Client: A tyrosine sits in a loop of my target, the tail terminator from Rothia, between a helical face bearing several leucines and a cluster of aspartates. How do mutations in a 67-residue minibinder fare at this site?

The target sequence is: MVSAFDDPVVAAVRYLRPYVRRVEGGEPDGKDYDPDELIVIVQDGGGAGEYAYQLSDTRLTFEVRSGDRGLAADTATLVDALIRDWPYRSGGVYYRGALSRPTFSPEADRRIPAYVWTVNLSFRGHSLSV

The starting binder is: DRIEEAREILFNFKDAADPIFERLKNPDLSPEERAELREKLRAIRKAARSDLRHYIRQMREEEARQQ

Here is the predicted structure of the unmutated complex.
């Protein structure tokens, strides 16, 4: 019997991987910065985290980082659309709403252009027979 | 399908850029070879951004027409 799905950050990285060259489940190593590379970063944004009736309410924060500000902005718009569509692609993911839309928030240490936003999701932990 | 077009644009950008980034991992590249690869990458990025902007413009025009 297969129990609960991967953690929400891992699930989001896996969902975006076919469409984004570099998707990270946390802050990437700062010494590997490449201004020509577009990076999507997914982090746990908090939320209740409690399981009630096999649901987990989770906030995920997305950041699209690129040396090209316009590319970062436009990519963030499309990634936001993909996240809103995620429930129609996978059972057990529910889109609860956005706390913010993609907003310019450059990375503080290196001043790299970035767009950041947070969404509320719910994940169902089902046991699956294999 | 509008969402499928978004997926295709992002996939094509990734598909075009991946081989360039793999070649850039070679530490033995000359400065000239590295600069050439970087210029190719910037051209791919420019094309992808053009596609993204066109898609977003069409999306917004479609939404306005449906009001």
């Amino acid at each position: 019997m297969v129990s609960a799905f991967d953690d929400p950050v891992v699930a989001a990285v896996r969902y975006l991987r076919p469409y984004v060259r570099r998707v990270e489940g946390g802050e990437p190593d700062g010494k590997d910065y490449d201004p020509d590379e577009l990076i999507v970063i997914v982090q746990d944004g908090g939320g209740a985290g409690e399981y009630a009736y096999q649901l987990s309410d989770t906030r995920l924060t997305f950041e699209v980082r690129s040396g090209d500000r316009g590319l970062a902005a436009d990519t963030a718009t499309l990634v936001d659309a993909l996240i809103r569509d995620w429930p129609y692609r996978s059972g057990g993911v529910y889109y609860r709403g956005a706390l913010s839309r993609p907003t310019f928030s450059p990375e503080a240490d290196r001043r790299i252009p970035a767009y950041v936003w947070t969404v509320n999701l719910s994940f169902r932990g089902h046991s699956l027979s294999v | 399908d509008r969402i499928e077009e978004a997926r295709e644009i992002l996939f094509n950008f990734k598909d075009a850029a991946d081989p360039i980034f793999e070649r850039l991992k070679n530490p033995d590249l000359s400065p000239e070879e590295r600069a050439e690869l970087r210029e190719k990458l910037r051209a791919i990025r420019k094309a992808a951004r053009s596609d993204l902007r066109h898609y977003i413009r069409q999306m917004r025009e479609e939404e306005a027409r449906q009001q």

Consultant: Every structure and outcome here is a computed prediction, with no assay behind it. The binder lays two helices across the site. Each candidate mutates the best design so far and is compared with it.

Client: Is binding lost with asparagine in place of Arg7, in the first helix?

Consultant: Yes, predicted binding falls sharply. Arginine hydrogen-bonds to target Tyr15 and Tyr19, pairs with Asp85, and lies against Tyr19, Leu82 and Arg89. Asparagine yields no reliable pose, perhaps because it is too short and polar to span that surface.

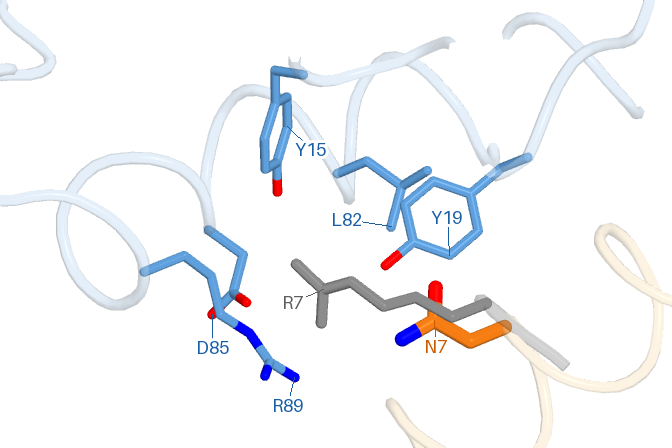
Asparagine in place of Arg7, overlaid on the earlier pose near target Tyr19 and Asp85, with the old side chain gray, the new orange and the target's residues blue. The close-ups each come from a single predicted structure, whose polar contacts are dashed; some don't hold up in repeat predictions, and the text doesn't count them.

Client: True or false: tryptophan in place of Tyr55, in the second helix, would favor binding.

Consultant: True, as modelled, and this becomes the best design so far. Both rings rest on target Leu78, and the larger one may cover it better, though the contacts don't settle why. Elsewhere, binder Ile3 leaves target Leu82 and binder Arg45 loses its salt bridge to target Asp68.

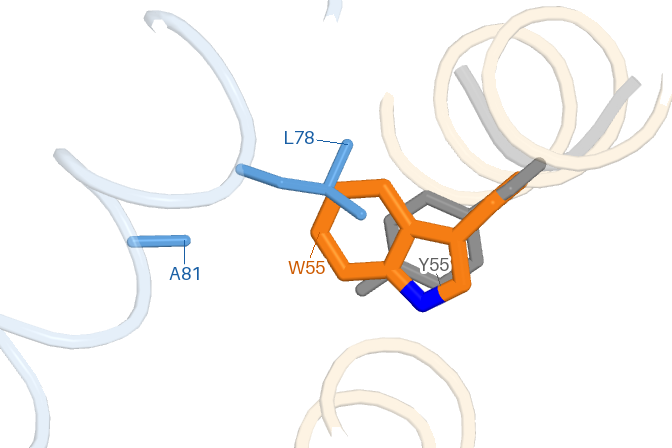
Tryptophan in place of Tyr55, with target Leu78 and Ala81.

Client: Would histidine in place of Arg38, also in the second helix, be a gain or a loss?

Consultant: A large predicted loss. Arginine forms salt bridges with target Asp34 and Asp36, while histidine manages only a hydrogen bond to Asp36. Shorter and mostly neutral, it seems a poor match for this acidic loop.

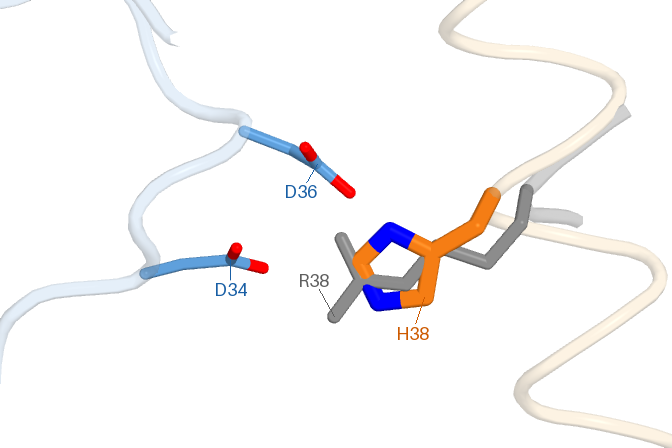
Histidine in place of Arg38, with target Asp34 and Asp36.

Client: Does binding drop with tryptophan in place of Leu10?

Consultant: Yes, steeply, in the prediction. This first-helix leucine nestles among target Tyr19, Leu78 and Leu82. With tryptophan no dependable pose emerges, which suggests the space cannot take a double ring.

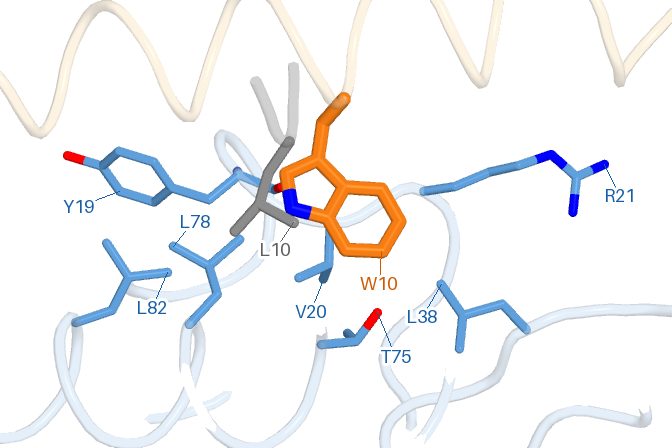
Tryptophan in place of Leu10, with target Tyr19, Leu78 and Leu82.

Client: True or false: glutamate in place of Arg7 would help binding.

Consultant: False; it is predicted to hurt badly. Glutamate turns an encounter between like charges into a salt bridge with target Arg89 and keeps Tyr19, but gives up Tyr15, Leu82 and Asp85. The new pairing apparently cannot repay that lost coverage, and it puts a negative charge near Asp85.

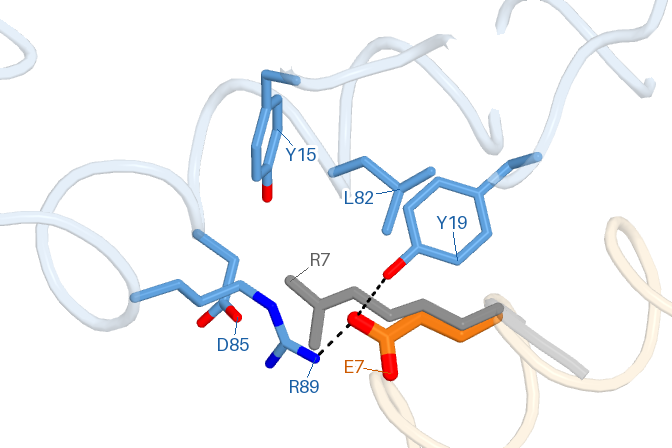
Glutamate in place of Arg7, with target Tyr19, Asp85 and Arg89.

Client: Is tyrosine in place of Ala6 a gain or a loss?

Consultant: A heavy loss, as computed. Alanine sits against target Leu78, and tyrosine leaves the complex without a trustworthy pose. The first helix probably runs too close to the target here for a rigid ring.

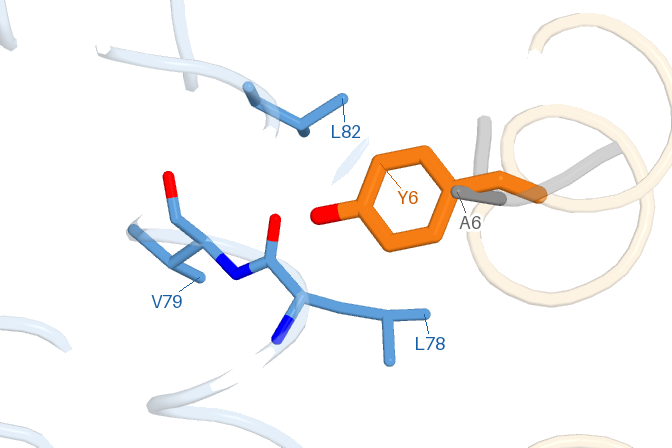
Tyrosine in place of Ala6, overlaid on the earlier pose beside target Leu78 and Leu82.

Client: Is binding lost with valine in place of Ile3, methionine in place of Arg7 and histidine in place of Arg38?

Consultant: Yes, predicted binding declines greatly. Valine keeps target Asp85 but leaves Ala81, which binder Trp55 picks up. Methionine still lies along target Tyr19, Leu82 and Arg89, without arginine's polar bonds. Histidine again forfeits both salt bridges. It is very damaging alone, so this candidate says little about the other two mutations.

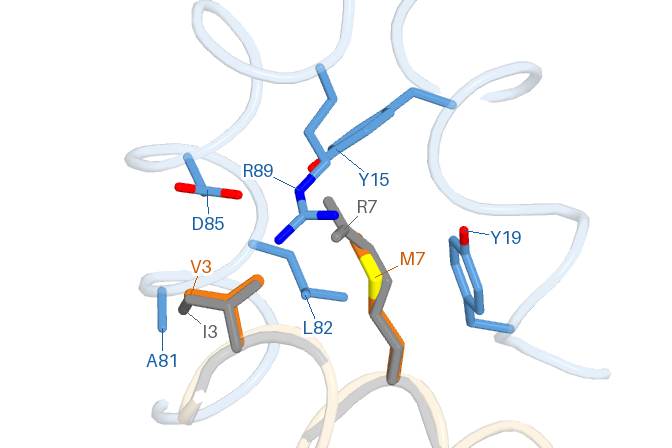
Methionine in place of Arg7 and valine in place of Ile3, with target Tyr19, Leu82 and Asp85.

Client: True or false: histidine in place of Ile56 would favor binding.

Consultant: False; the prediction is far worse. Isoleucine, late in the second helix, touches target Asp74, Thr77 and Leu78. Histidine keeps the first two but misses the leucine, so a nonpolar side chain likely suits this spot better.

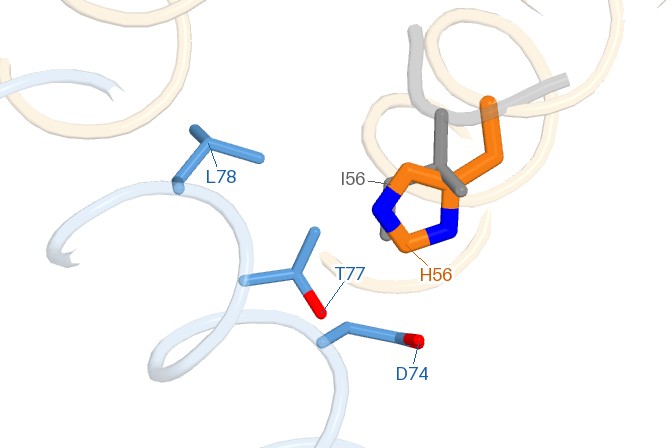
Histidine in place of Ile56, with target Asp74, Thr77 and Leu78.

Client: Would proline in place of Phe21 be a gain or a loss?

Consultant: A large loss in the model. The phenyl ring lies against target Arg21 and Glu37, while proline reaches only the arginine. Binder Arg38 also loses its bridge to target Asp34. Proline offers less surface and may distort the first helix.

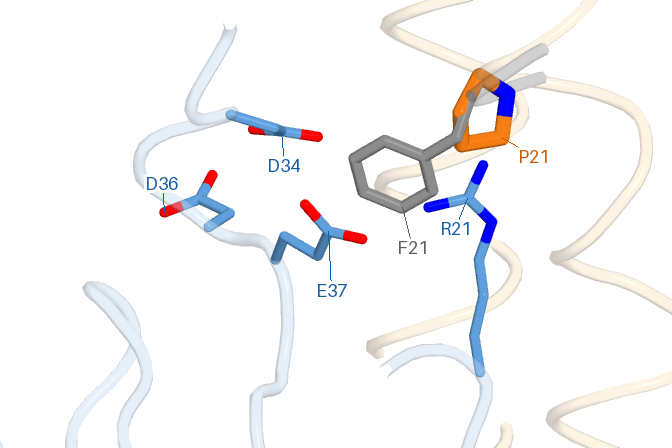
Proline in place of Phe21, with target Arg21, Asp34 and Glu37.

Client: Does binding suffer with glutamate in place of Asp1, asparagine in place of Phe13 and histidine in place of Arg38?

Consultant: Yes, severely, by prediction. The binder's first residue loses a faint contact with target Arg89, asparagine abandons the phenyl ring's hold on Leu71, and histidine has only its hydrogen bond to Asp36. Histidine could explain the drop by itself, leaving the others' shares unknown.

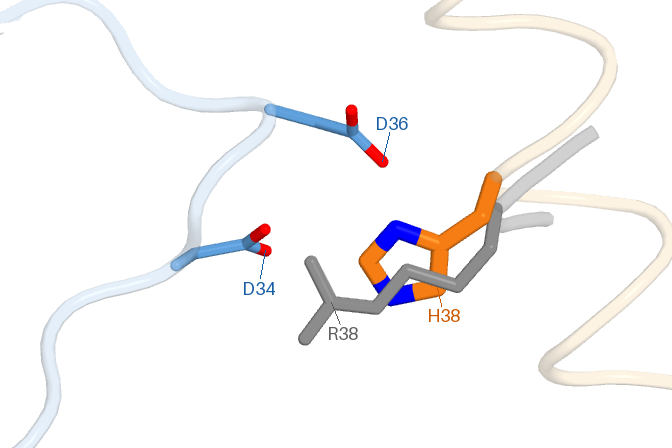
Histidine in place of Arg38, with target Asp34 and Asp36.

Client: True or false: threonine in place of Leu10, histidine in place of Arg38 and valine in place of Trp55 would improve binding.

Consultant: False; expected binding is far weaker, with no convincing pose. Two side chains that cover target Leu78 shrink while the arginine serving the acidic loop goes. Each could contribute, but only histidine has been judged alone.

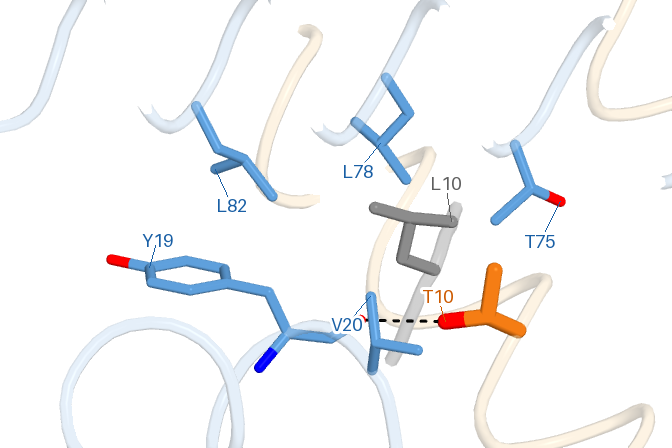
Threonine in place of Leu10, with target Tyr19, Leu78 and Leu82.

Client: Gain or loss for methionine in place of Ala6, valine in place of Arg7 and alanine in place of Phe13?

Consultant: A large predicted loss. Methionine stays on target Leu78, but valine retains only Tyr19 and alanine cannot reach Leu71. Binder Leu10 also slips off target Tyr19. Thinner packing along the first helix is a plausible cause, though no single mutation can be blamed.

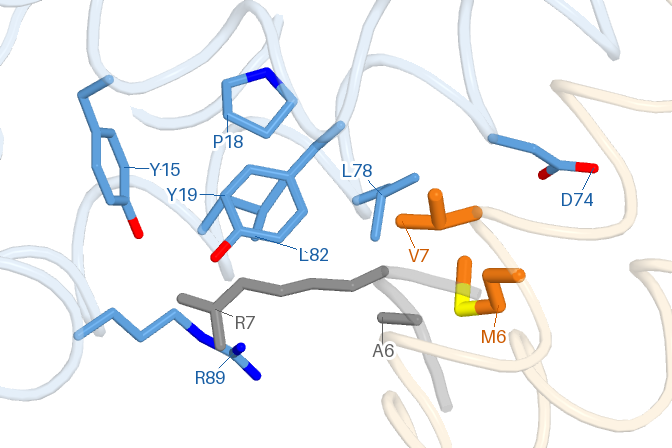
Valine in place of Arg7 and methionine in place of Ala6, with target Tyr19, Leu78 and Leu82.

Client: Is binding lost with methionine in place of Trp55?

Consultant: Yes, computed binding drops sharply. Tryptophan rests on target Leu78, whereas methionine makes no lasting contact. Since tyrosine also reaches that leucine, a broad aromatic face seems to matter more than being hydrophobic alone.

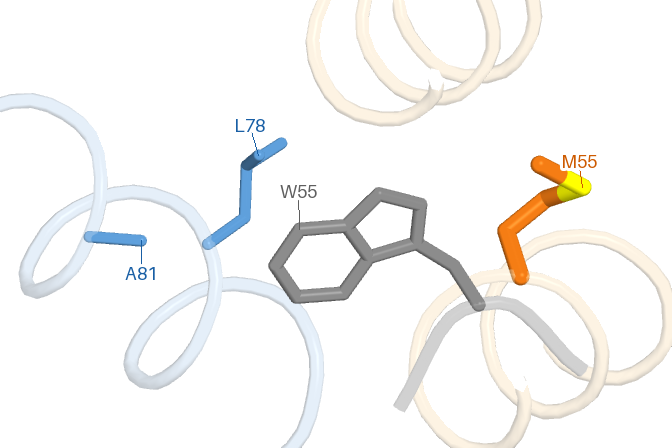
Methionine in place of Trp55, with target Leu78 and Ala81.

Client: True or false: valine in place of Ile3, on its own, would favor binding.

Consultant: True, by prediction, and it joins Trp55 in the best design so far. Valine, at the start of the first helix, keeps target Asp85 and releases Ala81, which binder Trp55 now touches. Removing one carbon may give the tryptophan room to settle.

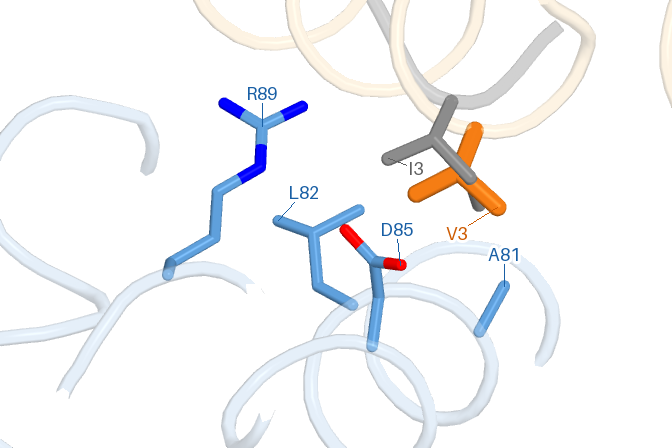
Valine in place of Ile3, with target Ala81 and Asp85.

Client: Would methionine in place of Phe13, tryptophan in place of Lys14 and histidine in place of Arg49 be a gain or a loss?

Consultant: A loss, as modelled, though milder than the earlier ones. Methionine moves from target Leu71 to Leu38. Tryptophan keeps target Val20 and Arg21 but exchanges Pro18 and Tyr19 for Arg22 and Leu38. Histidine trades salt bridges with target Asp68 and Asp74 for hydrogen bonds to Asp74 and the Gly70 backbone. The whole binder shifts, and Glu4 loses its bridge to target Arg89, so the causes are entangled.

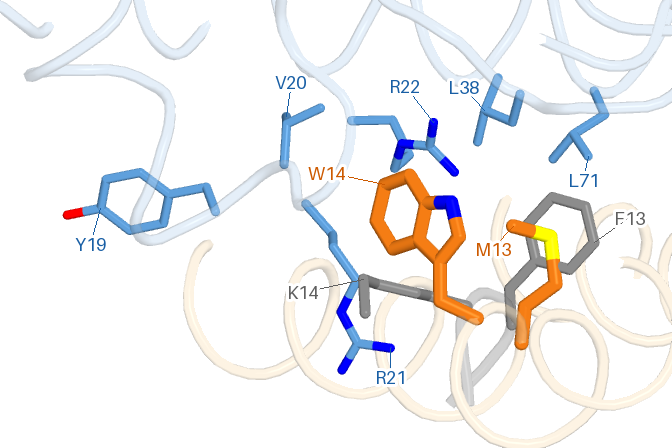
Tryptophan in place of Lys14 and methionine in place of Phe13, with the old binder overlaid on the new pose near target Arg21, Leu38 and Leu71.

Client: Is binding lost with serine in place of Asp1, methionine in place of Arg7 and tryptophan in place of Phe21?

Consultant: No, predicted binding improves, and all three are carried forward. Serine just grazes target Arg89. Methionine keeps Tyr19, Leu82 and Arg89, shedding the bonds to Tyr15 and Asp85 along with the like-charge encounter. Tryptophan adds target Asp34 and Asp36 to Arg21 and Glu37, and binder Arg42 gains a bridge to target Asp36. Wider coverage and less repulsion may both help, but the credit cannot be divided.

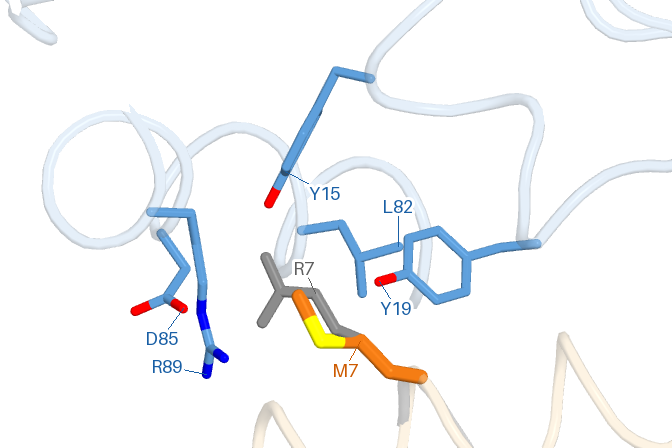
Methionine in place of Arg7, with target Tyr19, Leu82 and Arg89.

Client: True or false: glutamine in place of Arg53 would favor binding.

Consultant: False; predicted binding is about the same, so arginine stays. Either side chain only brushes target Asp74 from the second helix, which probably explains the indifference.

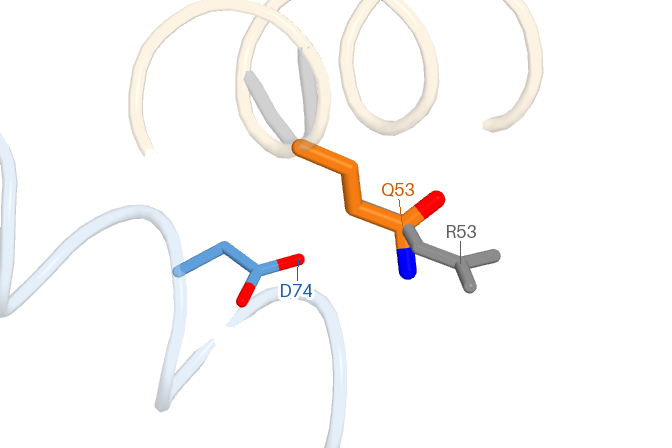
Glutamine in place of Arg53, with target Asp74.

Client: Which design comes out best overall?

Consultant: The one carrying Ser1, Val3, Met7, Trp21 and Trp55. It has a confidently modelled interface and is predicted to bind far better than the start.

Its sequence is: SRVEEAMEILFNFKDAADPIWERLKNPDLSPEERAELREKLRAIRKAARSDLRHWIRQMREEEARQQ

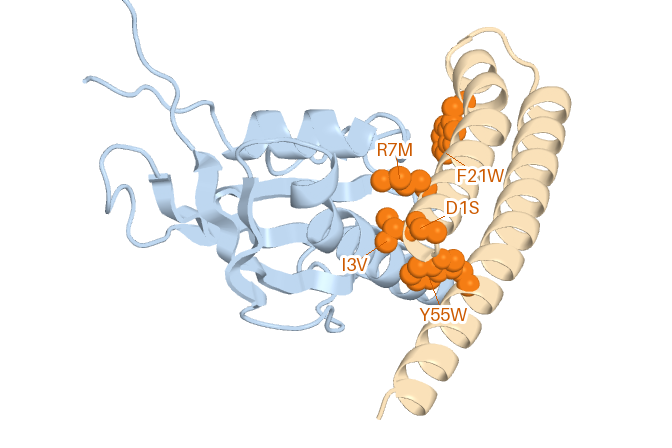
The whole final complex, with the target pale blue, the binder pale orange and the side chains that differ from the start as orange spheres.

Client: What does this target want from a binder?

Consultant: The predictions favor fitted, nonpolar packing around target Tyr19, Leu78 and Leu82. On the binder, that means alanine at 6, leucine at 10, isoleucine at 56 and tryptophan at 55, with valine at 3 apparently leaving it room. Position 7 seems to need length enough to reach target Leu82, which both methionine and arginine supply.

At the acidic end, they favor binder Arg38 facing target Asp34 and Asp36, with a broad ring at binder position 21. Binder Arg42, Arg45 and Arg49 add salt bridges and Phe13 covers target Leu71, though none is mutated alone. The predictions argue against bulky rings at binder positions 6 and 10, short or acidic side chains at 7, proline at 21, methionine at 55, and histidine at 38 or 56.